The target was glucosamine 6-phosphate N-acetyltransferase from Hexamita inflata.

Target sequence: MCDVKQELPVQSADLSDVESTPEIHIQPLEFRQIPELIQLLSQLSTVGTITNEQMLKFYSKLNINHQVYVIVQNQHVTAAATLLIEEKLLHQNQSVGHIEDVVVDKQSRGKGLGKLMIQFLLALSQDRGCYKCILDCSTDNTEFYKKCNMEAKGVEMALYFTQ

Starting minibinder sequence: GIEERLERIEIKEQAVRVYIKLIKNSVKEIKEDKKELAKVKKSKEEGAKEKAKELKEEIRDDKKFIKNSQKHIEEFLKQIEEEERKVEELKKQ

Folding the sequences together gives this model.
């Protein structure tokens, strides 16, 4: 087991005057959470009908470079995002993190869950050796991501193959 | 299978490292906010009491995040140990 407790610099913070609640934490997606994730994603875009076979196939393809993270609050999924790690030859074989499909449950918005998710994925991208982490967002969301210490760098170009 | 469990362990170890980093950042922010709070408490400028209140709330929120994150790290470490035990059991089959 690793020496994680020796790396925690909490002794100088004086935590004696606070309680450790409520239970809000980020974790990798578990298979049992996929139905809740589908409901959450329907607030972001069209999902349609997803069969159990499709759920199993989707879950079985997740890996260290393609993972869905969820925020669990009171045993329910209240936010989600996807992180893709793209290995490149550029920058002496460094990687790029890609954040996709950021969604916070409508009833849970305004509680800092989105910022928590982005901060976690940015730190995770850095831990993986990414030289940057990127996403695309609407102009309405640029101020939110700037508060997460991201900068606007360019524009998304898209060609849709189905109507 | 053994390979799938090893990958799940690695993903959780990454999450633990990220939580450690976020805790370190929160500890730094608490130290900075405490310094600013001390300056604001000596100030007679307009809005000083409101700024002090905001700083105290930010410090309290950061402390709550640290405590909750420590519990989550412990939970992840327990899950890692359980997965490691299952991997060892599979190696004996």
């Amino acid at each position: 087991m690793c020496d994680v407790k020796q790396e925690l610099p909490v002794q100088s913070a004086d935590l004696s005057d606070v309680e450790s609640t409520p239970e809000i934490h980020i974790q990798p997606l578990e298979f049992r959470q996929i139905p809740e994730l589908i409901q959450l994603l329907s607030q972001l875009s069209t999902v349609g009908t997803i069969t159990n076979e499709q759920m199993l196939k989707f879950y079985s393809k997740l890996n260290i470079n393609h993972q869905v993270y969820v925020i669990v609050q009171n045993q329910h999924v209240t936010a989600a995002a996807t992180l893709l790690i793209e290995e490149k030859l550029l920058h002496q074989n460094q990687s790029v993190g890609h954040i996709e499909d950021v969604v916070v449950d409508k009833q849970s918005r305004g509680k800092g869950l989105g910022k928590l998710m982005i901060q976690f994925l940015l730190a995770l991208s850095q831990d993986r050796g990414c030289y940057k982490c990127i996403l695309d967002c609407s102009t309405d969301n640029t101020e939110f991501y700037k508060k997460c210490n991201m900068e606007a760098k360019g524009v998304e170009m898209a060609l849709y193959f189905t109507q | 299978g053994i390979e799938e469990r090893l990958e799940r362990i690695e993903i959780k170890e990454q999450a633990v490292r990220v939580y450690i980093k976020l805790i370190k950042n929160s500890v730094k922010e608490i130290k900075e906010d405490k310094k600013e709070l001390a300056k604001v408490k000596k100030s007679k400028e307009e809005g000083a009491k409101e700024k002090a209140k905001e700083l105290k709330e930010e410090i309290r929120d950061d402390k709550k995040f640290i405590k909750n994150s420590q519990k989550h790290i412990e939970e992840f470490l327990k899950q890692i140990e359980e997965e490691e035990r299952k991997v060892e059991e599979l190696k004996k089959q």

All structures and binding effects described here were predicted by computation, and none is an experimental finding.

In round 1, R17N with F76I left the binder's predicted hold on the target much looser than that of the starting sequence. On the binder's first helix, Arg17 had formed a salt bridge with target Asp127, which the short, neutral Asn only grazed. On the second helix, Phe76 had rested against target Gln27 and Pro28, whereas Ile found no lasting partner. Binder Lys21 took over the salt bridge, evidently without making up the loss. The parent sequence was kept.

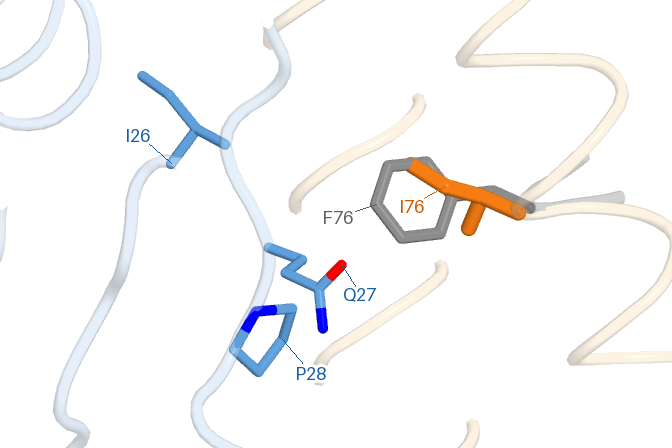
F76I beside target Ile26, Gln27 and Pro28, with the old side chain in gray, the new one in orange and target residues in blue. Only one of the repeated predictions is pictured each time, with dashes for its possible hydrogen bonds; only those that persist from model to model count as bonds in the text.

In round 2, under A15D and F76Y, predicted affinity went up sharply. Binder Ala15 had hardly reached target Phe120, but Asp lay against both Phe120 and Tyr69 and hydrogen-bonded to the latter. Tyr76 traded the contacts with target Gln27 and Pro28 for packing and a hydrogen bond with His25. Each substitution thus offered a polar group to an aromatic side chain able to bond with it, a plausible source of their joint gain. This became the parent sequence.

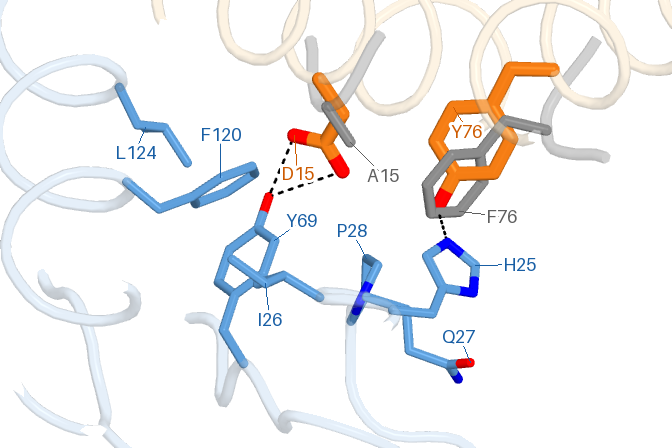
A15D and F76Y with target His25, Ile26, Tyr69 and Phe120.

In round 3, for the E7K and Q14M variant, predicted affinity declined steeply. Binder Glu7 had lain against target Ile64 and hydrogen-bonded to its backbone, while Lys, with the opposite charge, made no stable contact. Met14 stayed by target Arg128 and reached Ile64, but gave up Gln14's hydrogen bond to Tyr69 and contact with Leu124. Neither substitution was carried forward.

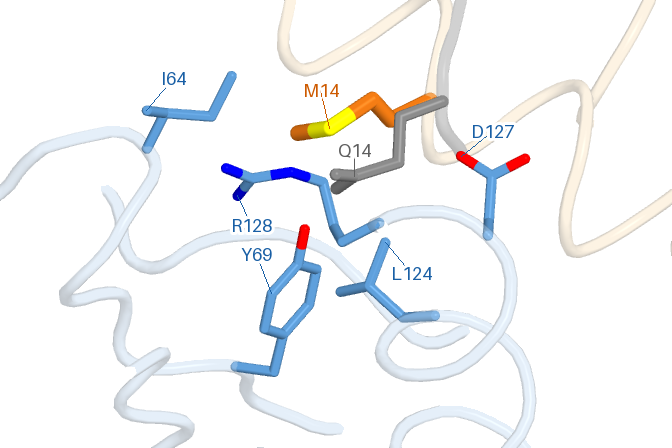
Q14M among target Ile64, Tyr69, Leu124 and Arg128.

In round 4, the binder bearing E57K and E84K was predicted to perform like the parent sequence, which was retained. Binder position 57 had no lasting contact with the target with either charge. Glu84, late in the second helix, had touched target Met1, and Lys did not, so that contact appeared dispensable.

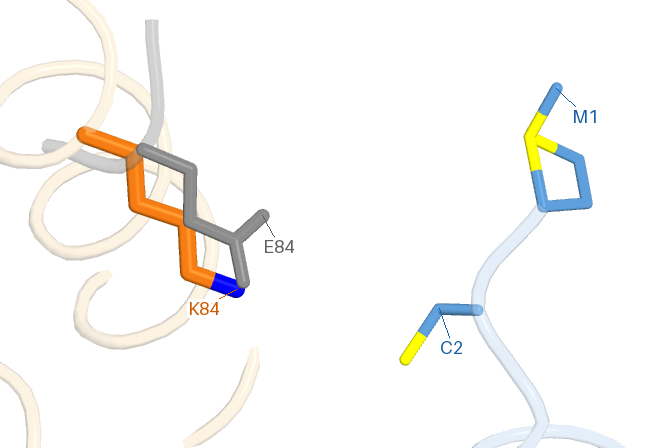
E84K near target Met1 and Cys2.

In round 5, H72S and E75I were assessed, and the binder outperformed the parent sequence in the predictions. Binder His72 had contacted target Glu23 and His25 and bonded to the Ile24 backbone. The smaller Ser hydrogen-bonded to His25, while binder Tyr76 lost its own bond to that residue. Glu75 had sat close to the like charge of target Glu23, and Ile instead leaned on His25. Replacing a likely repulsion with nonpolar contact may have helped, though the two effects were not separated. Both substitutions entered the parent sequence.

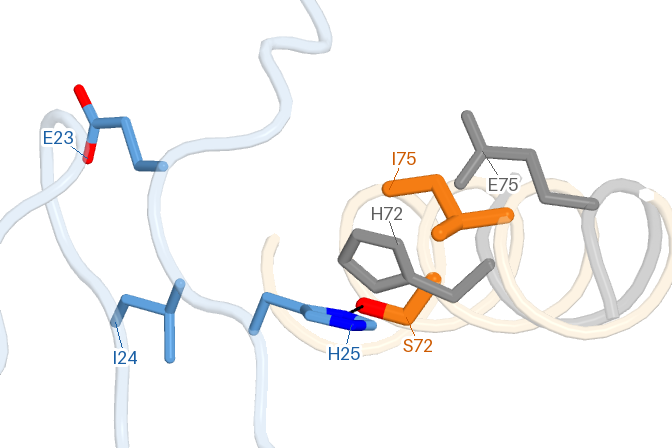
H72S and E75I along target Glu23, Ile24 and His25.

In round 6, K31E with E84K left the predicted hold on the target about as it was. Binder Lys31 had no regular partner, and Glu merely brushed target Ser12 and Ala13. Lys84 weakened the contact with target Met1. These charge reversals at the margin of the interface seemed to matter little, and they were not kept.

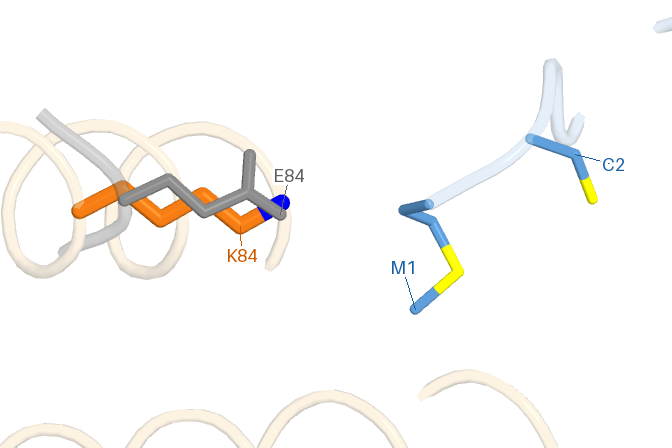
E84K alongside target Met1 and Cys2.

In round 7, under R8A and Q70L, predicted affinity held steady. Binder position 8 engaged the target with neither side chain. Gln70 had skimmed target Val10 and Leu15, and Leu likewise skimmed Leu8 and Leu15, probably too lightly for its hydrophobicity to pay off. The parent sequence stood.

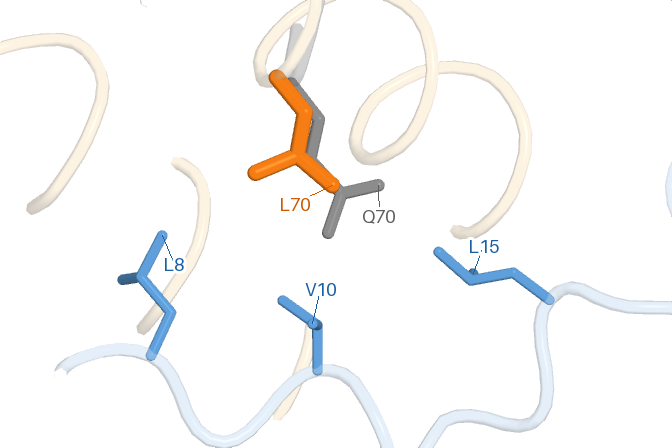
Q70L near target Leu8, Val10 and Leu15.

In round 8, for the Q14E and K21Q variant, predicted affinity was essentially unchanged. Binder Gln14 had hydrogen-bonded to target Tyr69 and Arg128, and Glu replaced these bonds with a salt bridge to Arg128. Gln21 lost the hydrogen bond from Lys21 to target Gln126. Gains and losses may have cancelled, or these polar contacts may have been worth little. The pair was set aside.

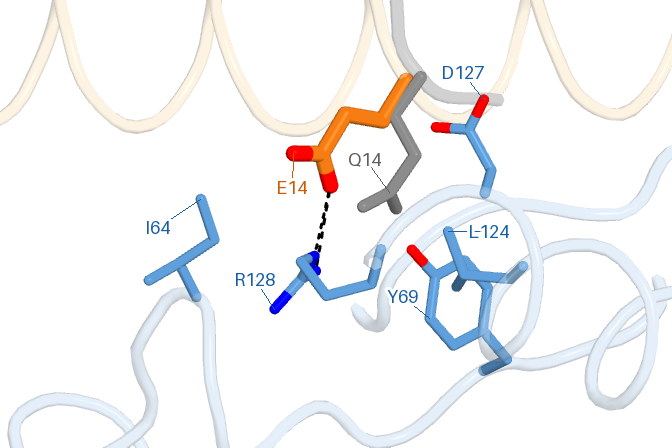
Q14E with target Tyr69, Leu124 and Arg128.

In round 9, the binder bearing K21L and S72V was predicted to underperform the parent sequence. Leu21 met target Ala123 in place of the hydrogen bond to Gln126. Val72 touched target Pro22 and His25 but had no hydroxyl to keep Ser72's hydrogen bond. The binder shifted on the target, and its Ile75 and Tyr76 both came away from His25. Disruption of this cluster was a plausible cause, and the variant was dropped.

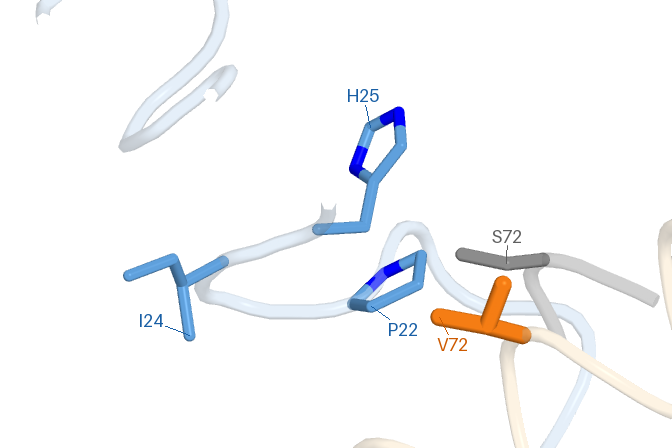
S72V beside target Pro22, Ile24 and His25.

In round 10, V18I and E84V were assessed, and the binder was predicted to perform about as well as the parent sequence. Binder Val18 had nestled against Phe120, Ala123 and Leu124, a hydrophobic patch on a target helix. Ile, also branched at the beta carbon, preserved those contacts and reached Asp127. Val84 lost touch with target Met1. Neither substitution was adopted.

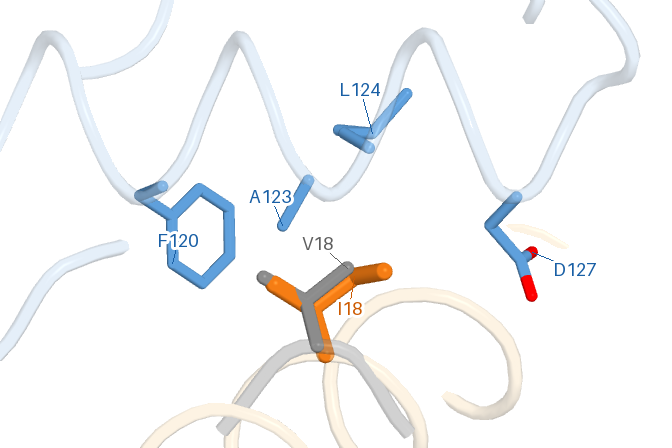
V18I against target Phe120, Ala123, Leu124 and Asp127.

In round 11, E10K with L22A left the predicted hold on the target far looser. Binder Glu10 had rested on target Ile64 and binder Leu22 on target Phe120, and neither replacement kept a contact. Ala was presumably too short to cover the aromatic ring. Binder Tyr19 also lost its packing and backbone hydrogen bond with target Ile26, so the damage spread beyond the substituted sites. The parent sequence remained.

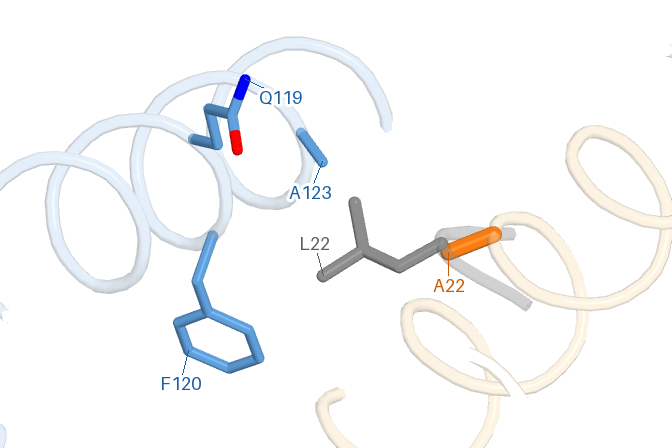
L22A near target Gln119, Phe120 and Ala123.

In round 12, under E13R and N68I, predicted affinity went down heavily. Binder position 13 only grazed target Met1, before and after. Asn68 had lightly touched the target from Thr21 to Ile24, whereas Ile settled against Ile24 and Leu116. That hydrophobic match did not itself explain the decline, but on the binder's other helix, Glu10 left target Ile64 and Gln14 left Tyr69 and Leu124. The pair was discarded.

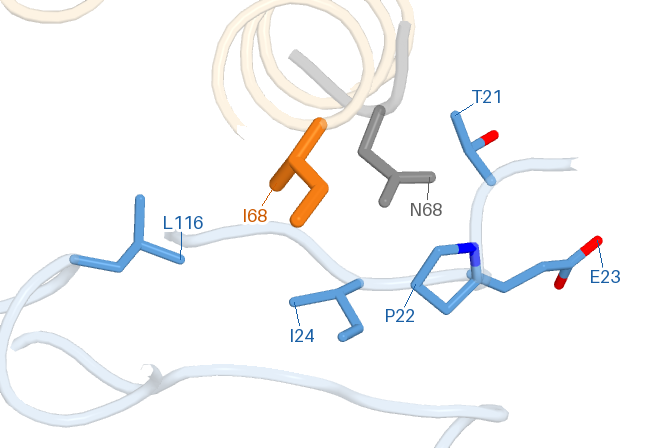
N68I with target Thr21 to Ile24 and Leu116.

In round 13, for the D15W and N68Y variant, predicted affinity declined. Trp15 spread across target Ile26, Gln27, Pro28, Tyr69 and Phe120, but lacked Asp15's hydrogen bond to Tyr69. Tyr68 lay along target Ile24 to Ile26 and bonded to the Ile26 backbone. Meanwhile binder Glu7 and Glu10 lost their grip on the target loop containing Asn63 and Ile64. The bulky rings may have gained local contact at the expense of the overall fit, and they were not retained.

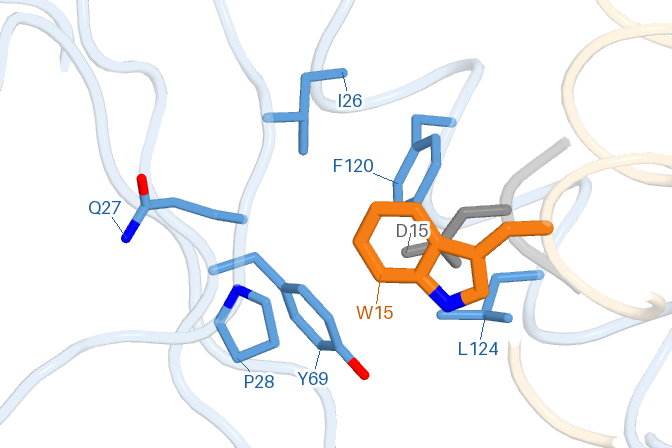
D15W among target Ile26, Gln27, Pro28, Tyr69 and Phe120.

In round 14, the binder bearing V18L and N68Q fell short of the parent sequence in the predictions. Leu18 reached the same target residues as Ile had in round 10, and Gln68 only brushed target Ile24. However, binder Arg17 lost its salt bridge to target Asp127, and binder Glu10 again left target Ile64. Leu's different branching or Gln's extra length may have disturbed the fit. The parent sequence was unchanged.

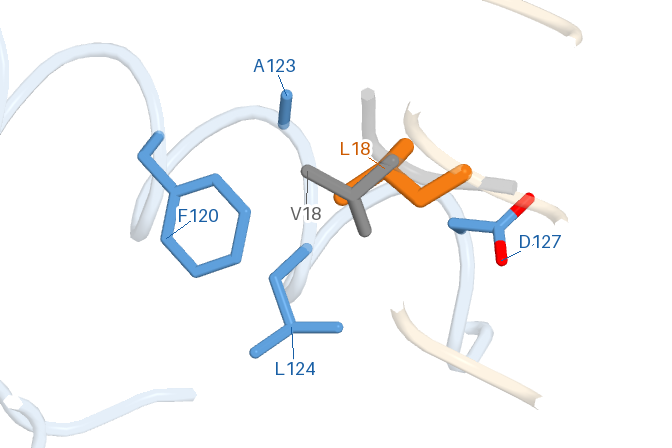
V18L against target Phe120, Ala123, Leu124 and Asp127.

In round 15, Q14A and E84K were assessed, and the binder was predicted to outperform the parent sequence. Ala14 gave up the hydrogen bonds to target Tyr69 and Arg128 and only grazed Leu124 and Asp127, while Lys84 left target Met1. These losses did not explain the gain, but the binder shifted and its Asn68 came against target Pro22. E84K had appeared in two neutral pairs, hinting that the smaller residue at position 14 allowed better seating, although Q14A was never tested alone. Both substitutions were kept.

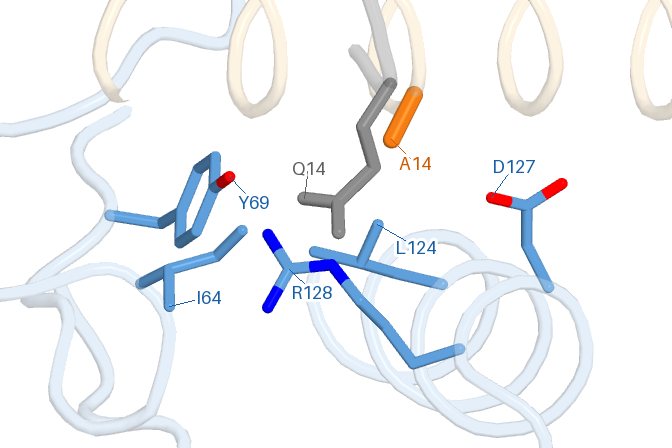
Q14A with target Tyr69, Leu124, Asp127 and Arg128.

This variant was the best overall. It carried Q14A, A15D, H72S, E75I, F76Y and E84K, and was predicted to bind far better than the starting sequence, with a confidently modelled interface.

Final sequence: GIEERLERIEIKEADVRVYIKLIKNSVKEIKEDKKELAKVKKSKEEGAKEKAKELKEEIRDDKKFIKNSQKSIEIYLKQIEEEKRKVEELKKQ

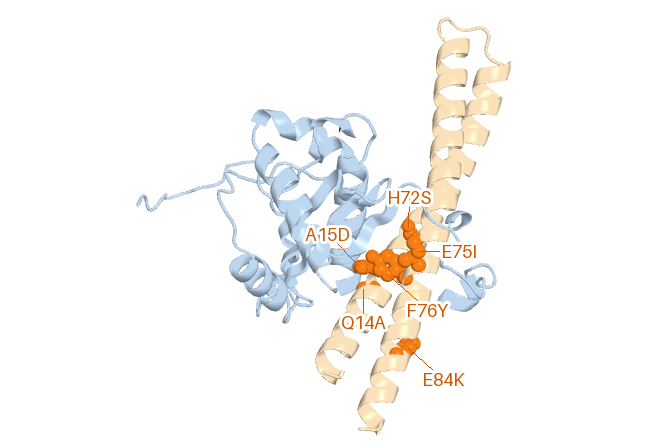
The final complex, with the target in pale blue, the binder in pale orange and side chains that differ from the start as orange spheres.

On the binder's first helix, the predictions favored hydrophobic cover for target Phe120, Ala123 and Leu124, supplied by Val or Ile at position 18 together with Tyr19 and Leu22. Around this core, they favored Asp15 bonding to target Tyr69, Arg17 pairing with target Asp127, and Glu7 and Glu10 against target Ile64. Position 14 did not need its hydrogen bonds, and Ala served in the best design. On the second helix, they favored surrounding target His25 with a small hydrogen-bonding Ser72, a nonpolar Ile75 and an aromatic Tyr76, which finally bonded to the target's Ile26 backbone.

Since substitutions came in pairs, the warnings were less certain for any single position. The predictions argued against Lys at binder position 7 or 10, shortening Arg17 or Leu22, Trp at 15, Leu at 18, Val at 72, Ile at 76, and replacing Asn68 with Ile, Tyr or Gln. An acid at 75, near target Glu23, also looked worth avoiding. Binder positions 8, 31, 57, 70 and 84 appeared tolerant, and added local contact brought no predicted benefit when established contacts elsewhere came loose.